# Substitutions in a nanobody modeled against a BrnT family toxin

The only tryptophan in the target, a bacterial BrnT family toxin, lies on a loop near the N-terminus, beside a helical surface rich in aspartate and glutamate. A 124-residue nanobody was modeled against this site. All structures and binding effects were computed, and none has been checked by experiment.

Target sequence: MRLRHLDWDEVNIAHIARHNVTPDEVDEAFEEKHLIFKSRDGRYMLLGRSAAGRYLMVAFAVKVGVARVITARDMNNAEKKRYQ

Starting nanobody sequence: QVQLVESGGGLVQAGGSLRLSCAASRRTYSYNIMAWFRQAPGKEREFVAKIYLYSGRTTYGDSVKGRFTISRDKGKNTVYLQMDSLKPEDTAVYYCAAGSIVRRSTTAENYRYWGQGTQVTVSS

Predicted structure:
Amino acid sequence: MRLRHLDWDEVNIAHIARHNVTPDEVDEAFEEKHLIFKSRDGRYMLLGRSAAGRYLMVAFAVKVGVARVITARDMNNAEKKRYQ
Amino acid sequence: QVQLVESGGGLVQAGGSLRLSCAASRRTYSYNIMAWFRQAPGKEREFVAKIYLYSGRTTYGDSVKGRFTISRDKGKNTVYLQMDSLKPEDTAVYYCAAGSIVRRSTTAENYRYWGQGTQVTVSS
């Protein structure tokens, strides 16, 4: 998968802030070691870590090389097992 | 829509220092990273440094580590590049960039917004 950048606006930034996640942490999870799974048509789940080591799940959709973040939060235990 | 304006370039002797500034016209949600790139005549644009605007975390190109420092003014739309121990090979046009990055944050084509550049010339 080839992505050029993330599509951020007030809506999705505010959404992930409810889980205490910043756009920076999402960028870090994409740039660091990660796993990507396809969960629906046009939808993906990333399991990755922030630079500080936080375990994150990021759900996103892709259109023309741009990832629209839907949600981002801490991994649950099952997700951590999949990541390891 | 976001305009980036670099300043602080000029002539300096080898071993000297310069401080570049990049002012963004507005803070929008469309970027969370600001970076410096440079381009010498006949060469491709080279990554210099980046800073994440929420955390303040920084990353440097190998050729400038230990000599250059990127920083920001918290609450302002301005980033700085402190360049110490300058060498003739640092001579280039320095560009400010802003965006959001999924990978290869050292690749210029992944940045959405660009300044016009400021010339830095280091004499031997």
């Amino acid at each position: 998968m080839r992505l050029r950048h993330l599509d951020w606006d007030e809506v999705n930034i505010a959404h992930i802030a409810r889980h205490n996640v910043t756009p920076d942490e999402v960028d870090e999870a994409f740039e660091e070691k990660h796993l990507i799974f396809k969960s629906r048509d046009g939808r993906y789940m990333l399991l990755g870590r922030s630079a500080a080591g936080r375990y994150l799940m990021v759900a996103f959709a892709v259109k023309v090389g741009v990832a629209r973040v839907i949600t981002a939060r801490d991994m649950n235990n099952a997700e951590k097992k999949r990541y390891q | 829509q976001v305009q980036l304006v670099e300043s602080g370039g000029g002539l300096v002797q080898a071993g000297g220092s310069l401080r570049l500034s990049c002012a963004a016209s507005r803070r929008t949600y469309s970027y969370n990273i600001m970076a410096w790139f440079r381009q010498a005549p006949g060469k491709e644009r080279e990554f210099v440094a980046k800073i994440y605007l929420y955390s303040g975390r920084t990353t440097y190109g190998d050729s400038v580590k230990g000599r250059f420092t990127i920083s920001r003014d918290k609450g302002k739309n301005t980033v700085y590049l402190q360049m110490d121990s300058l060498k003739p090979e640092d001579t280039a046009v320095y560009y400010c960039a802003a965006g959001s990055i999924v990978r290869r944050s050292t690749t210029a084509e992944n940045y959405r917004y660009w300044g016009q550049g400021t010339q830095v010339t280091v004499s031997s």

Residues were numbered sequentially along each chain, without an antibody scheme. The nanobody's CDR1 loop lay against target Asp9, Glu10 and Ile13, CDR2 faced the acidic helix spanning Asp24 to Glu31, and CDR3 ran along the N-terminal segment. Each mutant was made from, and compared with, the baseline, meaning the best design up to that point. All substitutions were in the nanobody.

## 1. Positions 54 and 57

Changing tyrosine 54 to serine and arginine 57 to glycine, both in CDR2, was predicted to impair binding. Tyr54 had rested against target Thr22, Pro23 and Asp24, while Arg57 had formed a salt bridge with target Glu28 and touched Ala51. The mutant could not be placed reliably. Losing the ring, the charge or both may have been responsible.

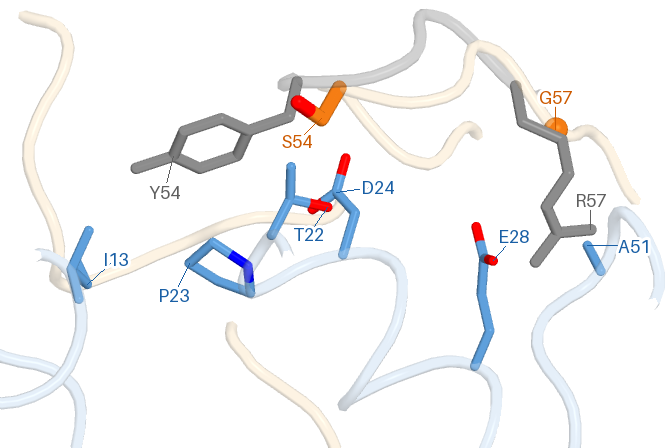
Tyrosine 54 to serine and arginine 57 to glycine near target Pro23, Asp24 and Glu28, with old side chains gray, new ones orange and target residues blue. The close-ups each come from a single predicted structure, whose polar contacts are dashed; some don't hold up in repeat predictions, and the text doesn't count them.

## 2. Position 54

Substituting tyrosine 54 to proline alone was predicted to impair binding severely, and no dependable pose emerged. Besides covering target Thr22 and Pro23, Tyr54 had hydrogen-bonded to target Asp24 through its backbone. Proline lacks both the aromatic ring and a backbone NH, so it probably served neither purpose.

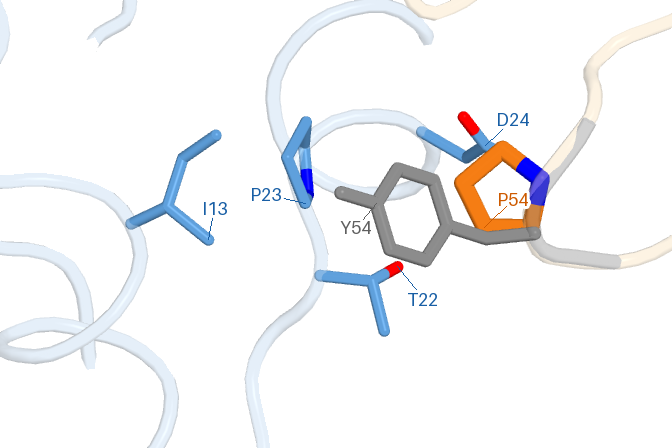
Tyrosine 54 to proline, with the mutant laid onto the earlier pose beside target Thr22, Pro23 and Asp24.

## 3. Positions 29, 33 and 100

Together, tyrosine 29 to asparagine and isoleucine 33 to arginine in CDR1 and serine 100 to arginine in CDR3 were predicted to impair binding. Tyr29 had lain against target Asp9, Glu10 and Ile13, Ile33 had grazed Asp27, and Ser100 had hydrogen-bonded to the target's Leu6 backbone. The mutant's placement was uncertain. The long arginines may have been hard to accommodate, despite the acidic surface nearby.

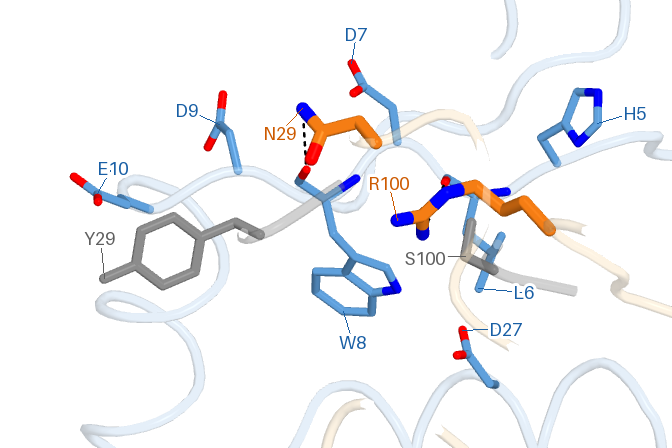
Serine 100 to arginine and tyrosine 29 to asparagine near target Leu6, Trp8, Asp9 and Glu10.

## 4. Positions 29, 101 and 110

Tyrosine 29 to leucine, combined with isoleucine 101 to glycine and asparagine 110 to glutamine in CDR3, was predicted to improve binding, and this mutant became the baseline. Leu29 retained the tyrosine's contacts, Gly101 kept a backbone hydrogen bond to target Asp27, and Gln110 brushed target Arg4 and His5.

Elsewhere in CDR3, Arg103 gained a hydrogen bond to the target's Leu3 backbone and Arg104 a salt bridge with target Glu32, while Ser105 lost its bonds to target Glu31. Glycine may have let the loop resettle, but no substitution could be credited individually.

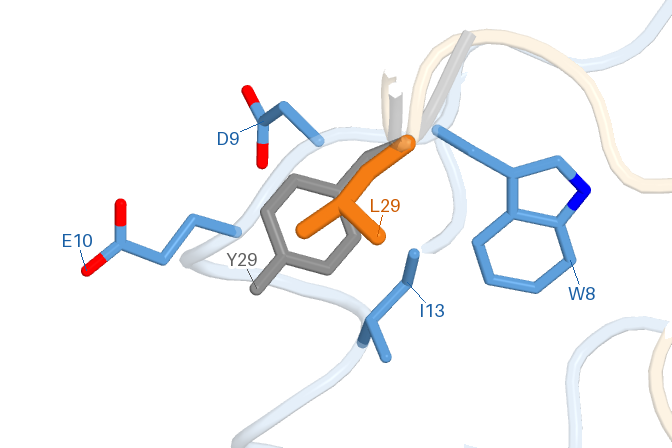
Tyrosine 29 to leucine beside target Trp8, Asp9, Glu10 and Ile13.

## 5. Positions 52, 102 and 103

Tyrosine 52 to proline in CDR2, with valine 102 to alanine and arginine 103 to serine in CDR3, was predicted to impair binding greatly. Tyr52 had packed against target Asp24 and Glu28 and hydrogen-bonded to Glu31. Val102 had covered target Leu3 through Leu6, and Arg103 had contacted target Arg2 and Leu3. No reliable pose was found, plausibly because both loops lost contact area at once.

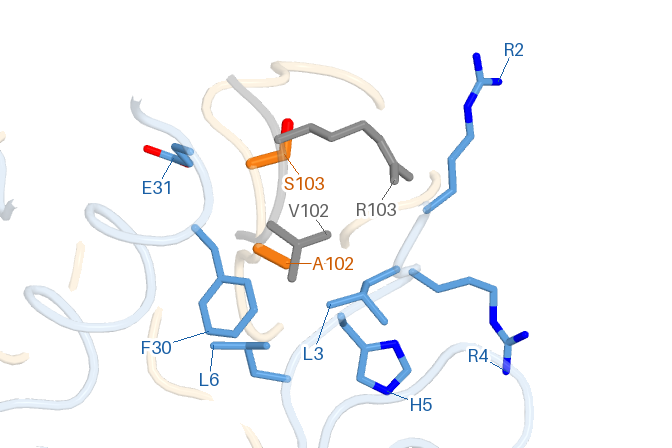
Valine 102 to alanine and arginine 103 to serine along target Arg2 through Leu6.

## 6. Positions 33, 53 and 109

Isoleucine 33 to valine, leucine 53 to phenylalanine in CDR2 and glutamate 109 to aspartate in CDR3 were predicted to impair binding sharply. Positions 33 and 53 remained peripheral. However, Asp109 did not keep the salt bridge from Glu109 to target Arg2, presumably because aspartate is shorter, and Tyr54 lost its packing on target Thr22. Either loss could have contributed.

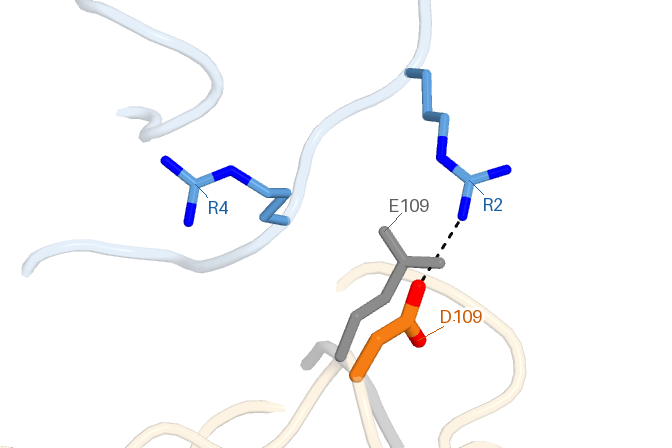
Glutamate 109 to aspartate near target Arg2 and Arg4.

## 7. Positions 52 and 102

Pairing tyrosine 52 to alanine with valine 102 to phenylalanine was predicted to impair binding substantially. Phe102 reached target Phe30 in place of Arg4, and Arg104 gained a backbone hydrogen bond to target Glu31. Ala52, however, only grazed target Asp24. Lys50 in CDR2 also lost its salt bridge with target Glu31, and Arg57 its packing on Glu28. The tyrosine may have supported these neighbors, although the larger Phe102 could also have disturbed the fit.

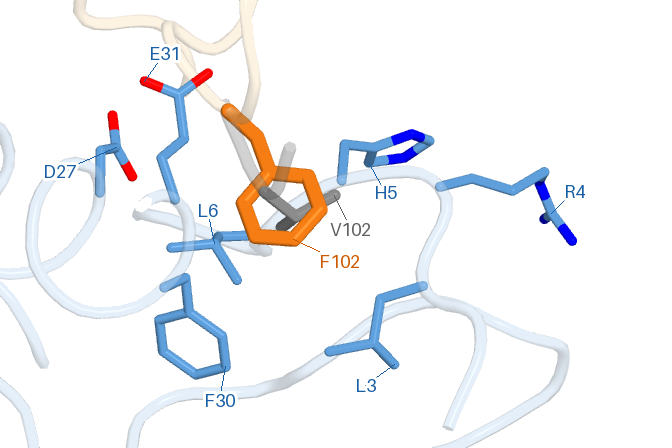
Valine 102 to phenylalanine near target Leu3, His5, Leu6 and Phe30.

## 8. Position 57

On its own, arginine 57 to glutamate was predicted to impair binding severely, leaving no trustworthy pose. The substitution put a negative charge where Arg57 had paired with target Glu28. Repulsion from the acidic helix, added to the loss of the salt bridge, was the likely cause.

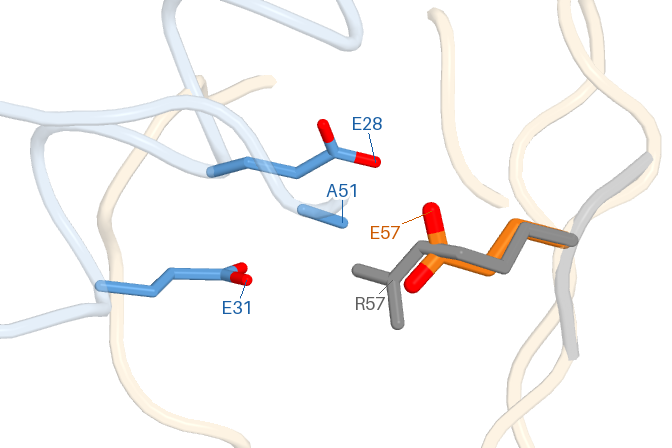
Arginine 57 to glutamate, with the mutant laid onto the earlier pose near target Glu28, Glu31 and Ala51.

## 9. Positions 29 and 103

Leucine 29 to lysine together with arginine 103 to tyrosine was predicted to improve binding greatly, and both were carried into the baseline. Lys29 still packed against target Asp9, Glu10 and Ile13, bringing positive charge to an acidic patch without forming a salt bridge. Tyr103 kept the hydrogen bond to the target's Leu3 backbone, packed on Arg2 and Leu3, and removed a positive charge from beside Arg2. Val102 lost its packing on target Arg4. Better charge matching at either position may have explained the gain.

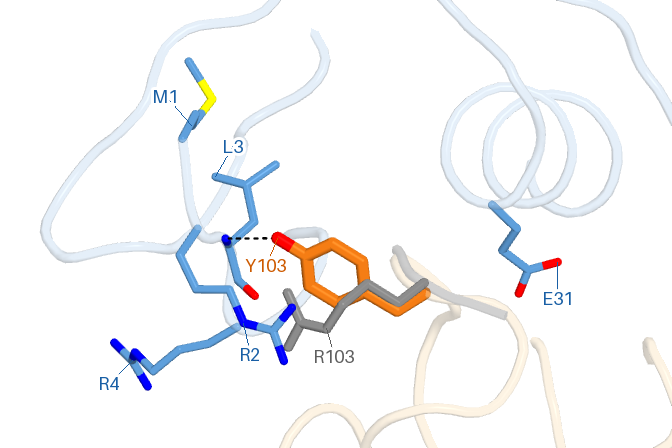
Arginine 103 to tyrosine beside target Arg2, Leu3 and Arg4.

## 10. Positions 30, 52 and 100

Serine 30 to asparagine in CDR1, tyrosine 52 to histidine and serine 100 to tyrosine were jointly predicted to impair binding markedly. Ser30 had only skimmed target Trp8, whereas Tyr52 and Ser100 had hydrogen-bonded to target Glu31 and Leu6, respectively. The mutant lacked a credible pose. Histidine may have been too short to replace Tyr52, or tyrosine too bulky for position 100.

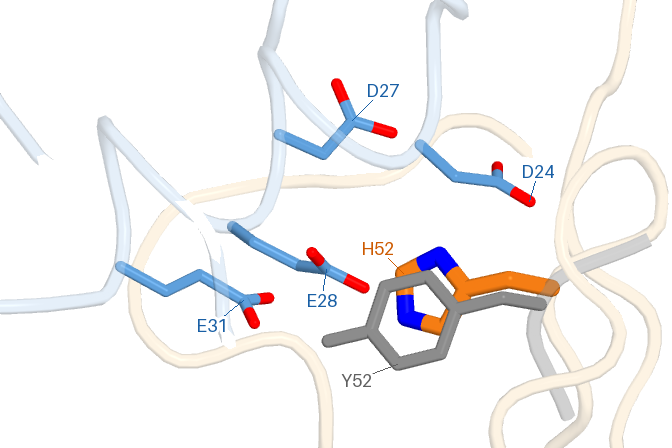
Tyrosine 52 to histidine facing target Asp24, Asp27, Glu28 and Glu31.

## 11. Positions 103 and 104

In CDR3, tyrosine 103 to phenylalanine plus arginine 104 to isoleucine was predicted to impair binding strongly. Phe103 lost the hydrogen bond to target Leu3 and settled among Leu3, Phe30, His34 and Ile36. Ile104 could not maintain the salt bridge with target Glu32. Ser105 recovered its bonds to target Glu31, but neither these nor the new packing appeared to compensate.

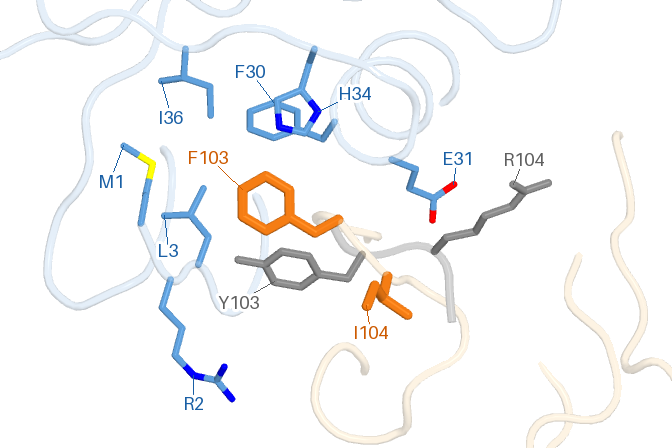
Tyrosine 103 to phenylalanine and arginine 104 to isoleucine near target Leu3, Phe30, His34 and Ile36.

## 12. Positions 53, 104 and 107

Leucine 53 to phenylalanine, arginine 104 to isoleucine and threonine 107 to proline in CDR3 were predicted to impair binding by a wide margin. Phe53 stayed peripheral, and Pro107 gave up a faint contact with target Arg2. Ile104 traded the salt bridge with target Glu32 for packing on Leu3. Its presence in both this mutant and the previous one suggested a cost to losing Arg104, although proline may also have constrained the loop.

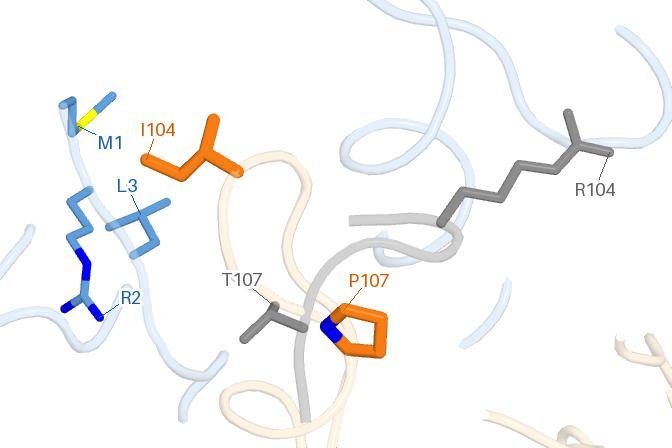
Arginine 104 to isoleucine and threonine 107 to proline near target Met1, Arg2 and Leu3, with the old binder laid onto the new pose.

## 13. Positions 103, 104 and 112

Three CDR3 substitutions, tyrosine 103 to lysine, arginine 104 to lysine and arginine 112 to methionine, were predicted to leave binding about the same and were not kept. Lys104 preserved the salt bridge with target Glu32, and Met112 packed on target His5 as arginine had. Lys103 lost the tyrosine's contacts and returned a positive charge to the vicinity of target Arg2. That charge was therefore tolerable here, so its removal may not have driven the gain in mutant 9.

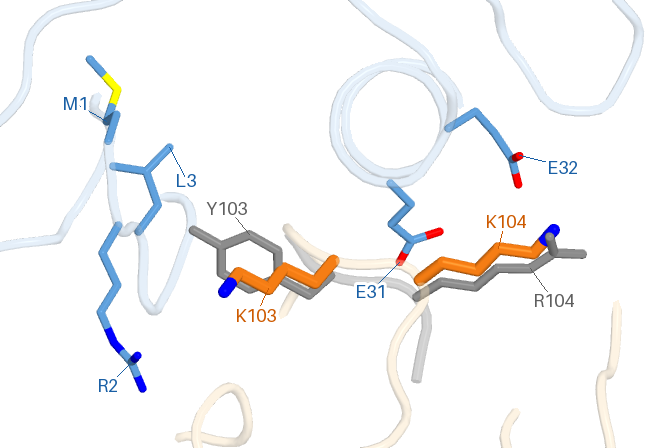
Tyrosine 103 to lysine and arginine 104 to lysine near target Arg2, Glu31 and Glu32.

## 14. Position 103

The single substitution tyrosine 103 to isoleucine was predicted to improve binding, giving a new baseline. The pose shifted, and Ile103 packed against target Leu3, Arg4, Leu6 and Phe30, a largely hydrophobic patch that probably suited its compact, branched side chain.

Gly101 gained a backbone-to-backbone hydrogen bond with target Leu6, Arg104 bonded to the target's Leu3 backbone, and Ser105 bonded to target Glu31. These gains apparently outweighed the loss of Lys29 packing on target Asp9 and of the hydrogen bonds from Tyr52 and Ser100.

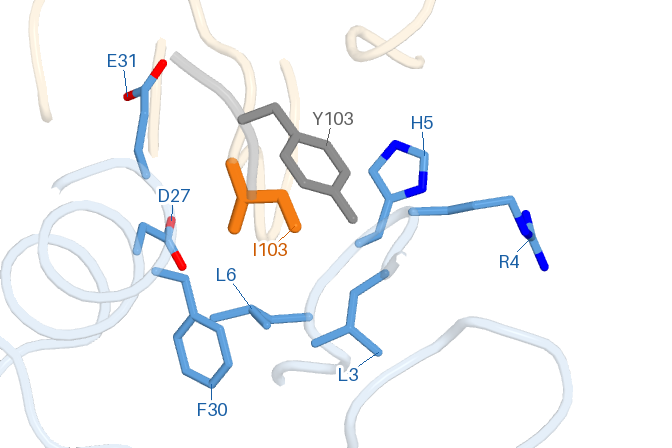
Tyrosine 103 to isoleucine among target Leu3, Arg4, Leu6 and Phe30.

## 15. Positions 53, 100 and 106

Leucine 53 to phenylalanine, serine 100 to asparagine and threonine 106 to leucine in CDR3 were predicted to have little net effect on binding, and the baseline stood. Where Ser100 had made only light contact, Asn100 packed on target Trp8 and hydrogen-bonded to its backbone. Arg104 gained a bond to the target's Arg4 backbone, while positions 53 and 106 remained marginal. The contacts did not explain the lack of benefit.

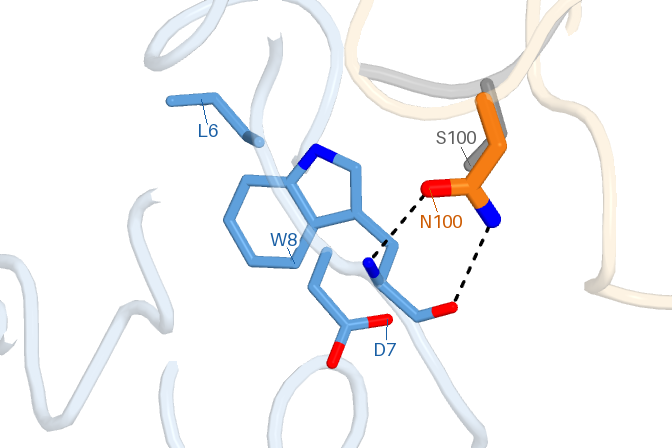
Serine 100 to asparagine beside target Leu6, Asp7 and Trp8.

## 16. Position 32

Asparagine 32 to histidine in CDR1 was predicted to leave binding essentially unchanged and was not retained. His32 kept the hydrogen bonds to target Asp24 and Asp27 and added packing on Pro23, while Gly101 regained its bond to target Asp27. Either side chain seemed an adequate donor for these carboxylates.

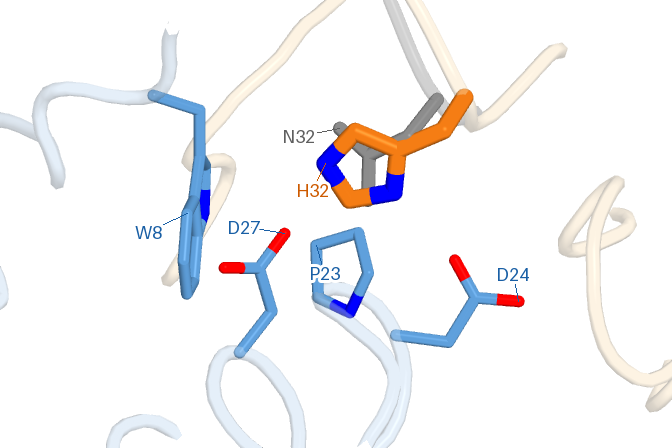
Asparagine 32 to histidine near target Pro23, Asp24 and Asp27.

## Final design and target preferences

Mutant 14 was the best design overall, with a confidently modeled interface and much better predicted binding than the starting nanobody. It carried tyrosine 29 to lysine, isoleucine 101 to glycine, arginine 103 to isoleucine and asparagine 110 to glutamine.

Final nanobody sequence: QVQLVESGGGLVQAGGSLRLSCAASRRTKSYNIMAWFRQAPGKEREFVAKIYLYSGRTTYGDSVKGRFTISRDKGKNTVYLQMDSLKPEDTAVYYCAAGSGVIRSTTAEQYRYWGQGTQVTVSS

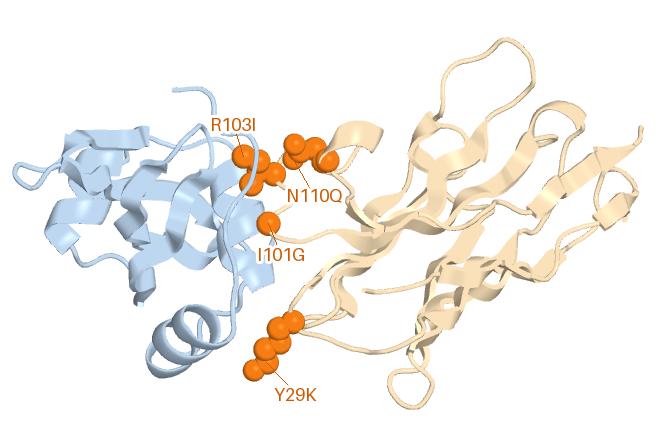
The whole final complex, with the target pale blue, the nanobody pale orange and the side chains that differ from the start shown as orange spheres.

Along the target's acidic helix, the predictions favored positive charges and hydrogen-bond donors: nanobody Lys50 and Ser105 facing Glu31, Arg57 facing Glu28, and asparagine or histidine at position 32 facing Asp24 and Asp27. They also favored tyrosines at positions 52 and 54, the latter covering target Pro23, with the backbone of positions 54 and 55 bonding to target Asp24.

At the target's N-terminal segment, the predictions favored isoleucine at position 103 against Leu3, Leu6 and Phe30, flanked by hydrogen bonds to the target backbone from Gly101, Arg104 and Gln110. Lys29 appeared well suited to target Glu10 and Ile13, although it was never tested alone.

The clearest substitutions to avoid were glutamate at position 57 and proline at 54. Replacing Tyr52, shortening Glu109, putting a bulky residue at 100 or putting isoleucine at 104 also accompanied poorer predicted binding, but only in combination with other changes.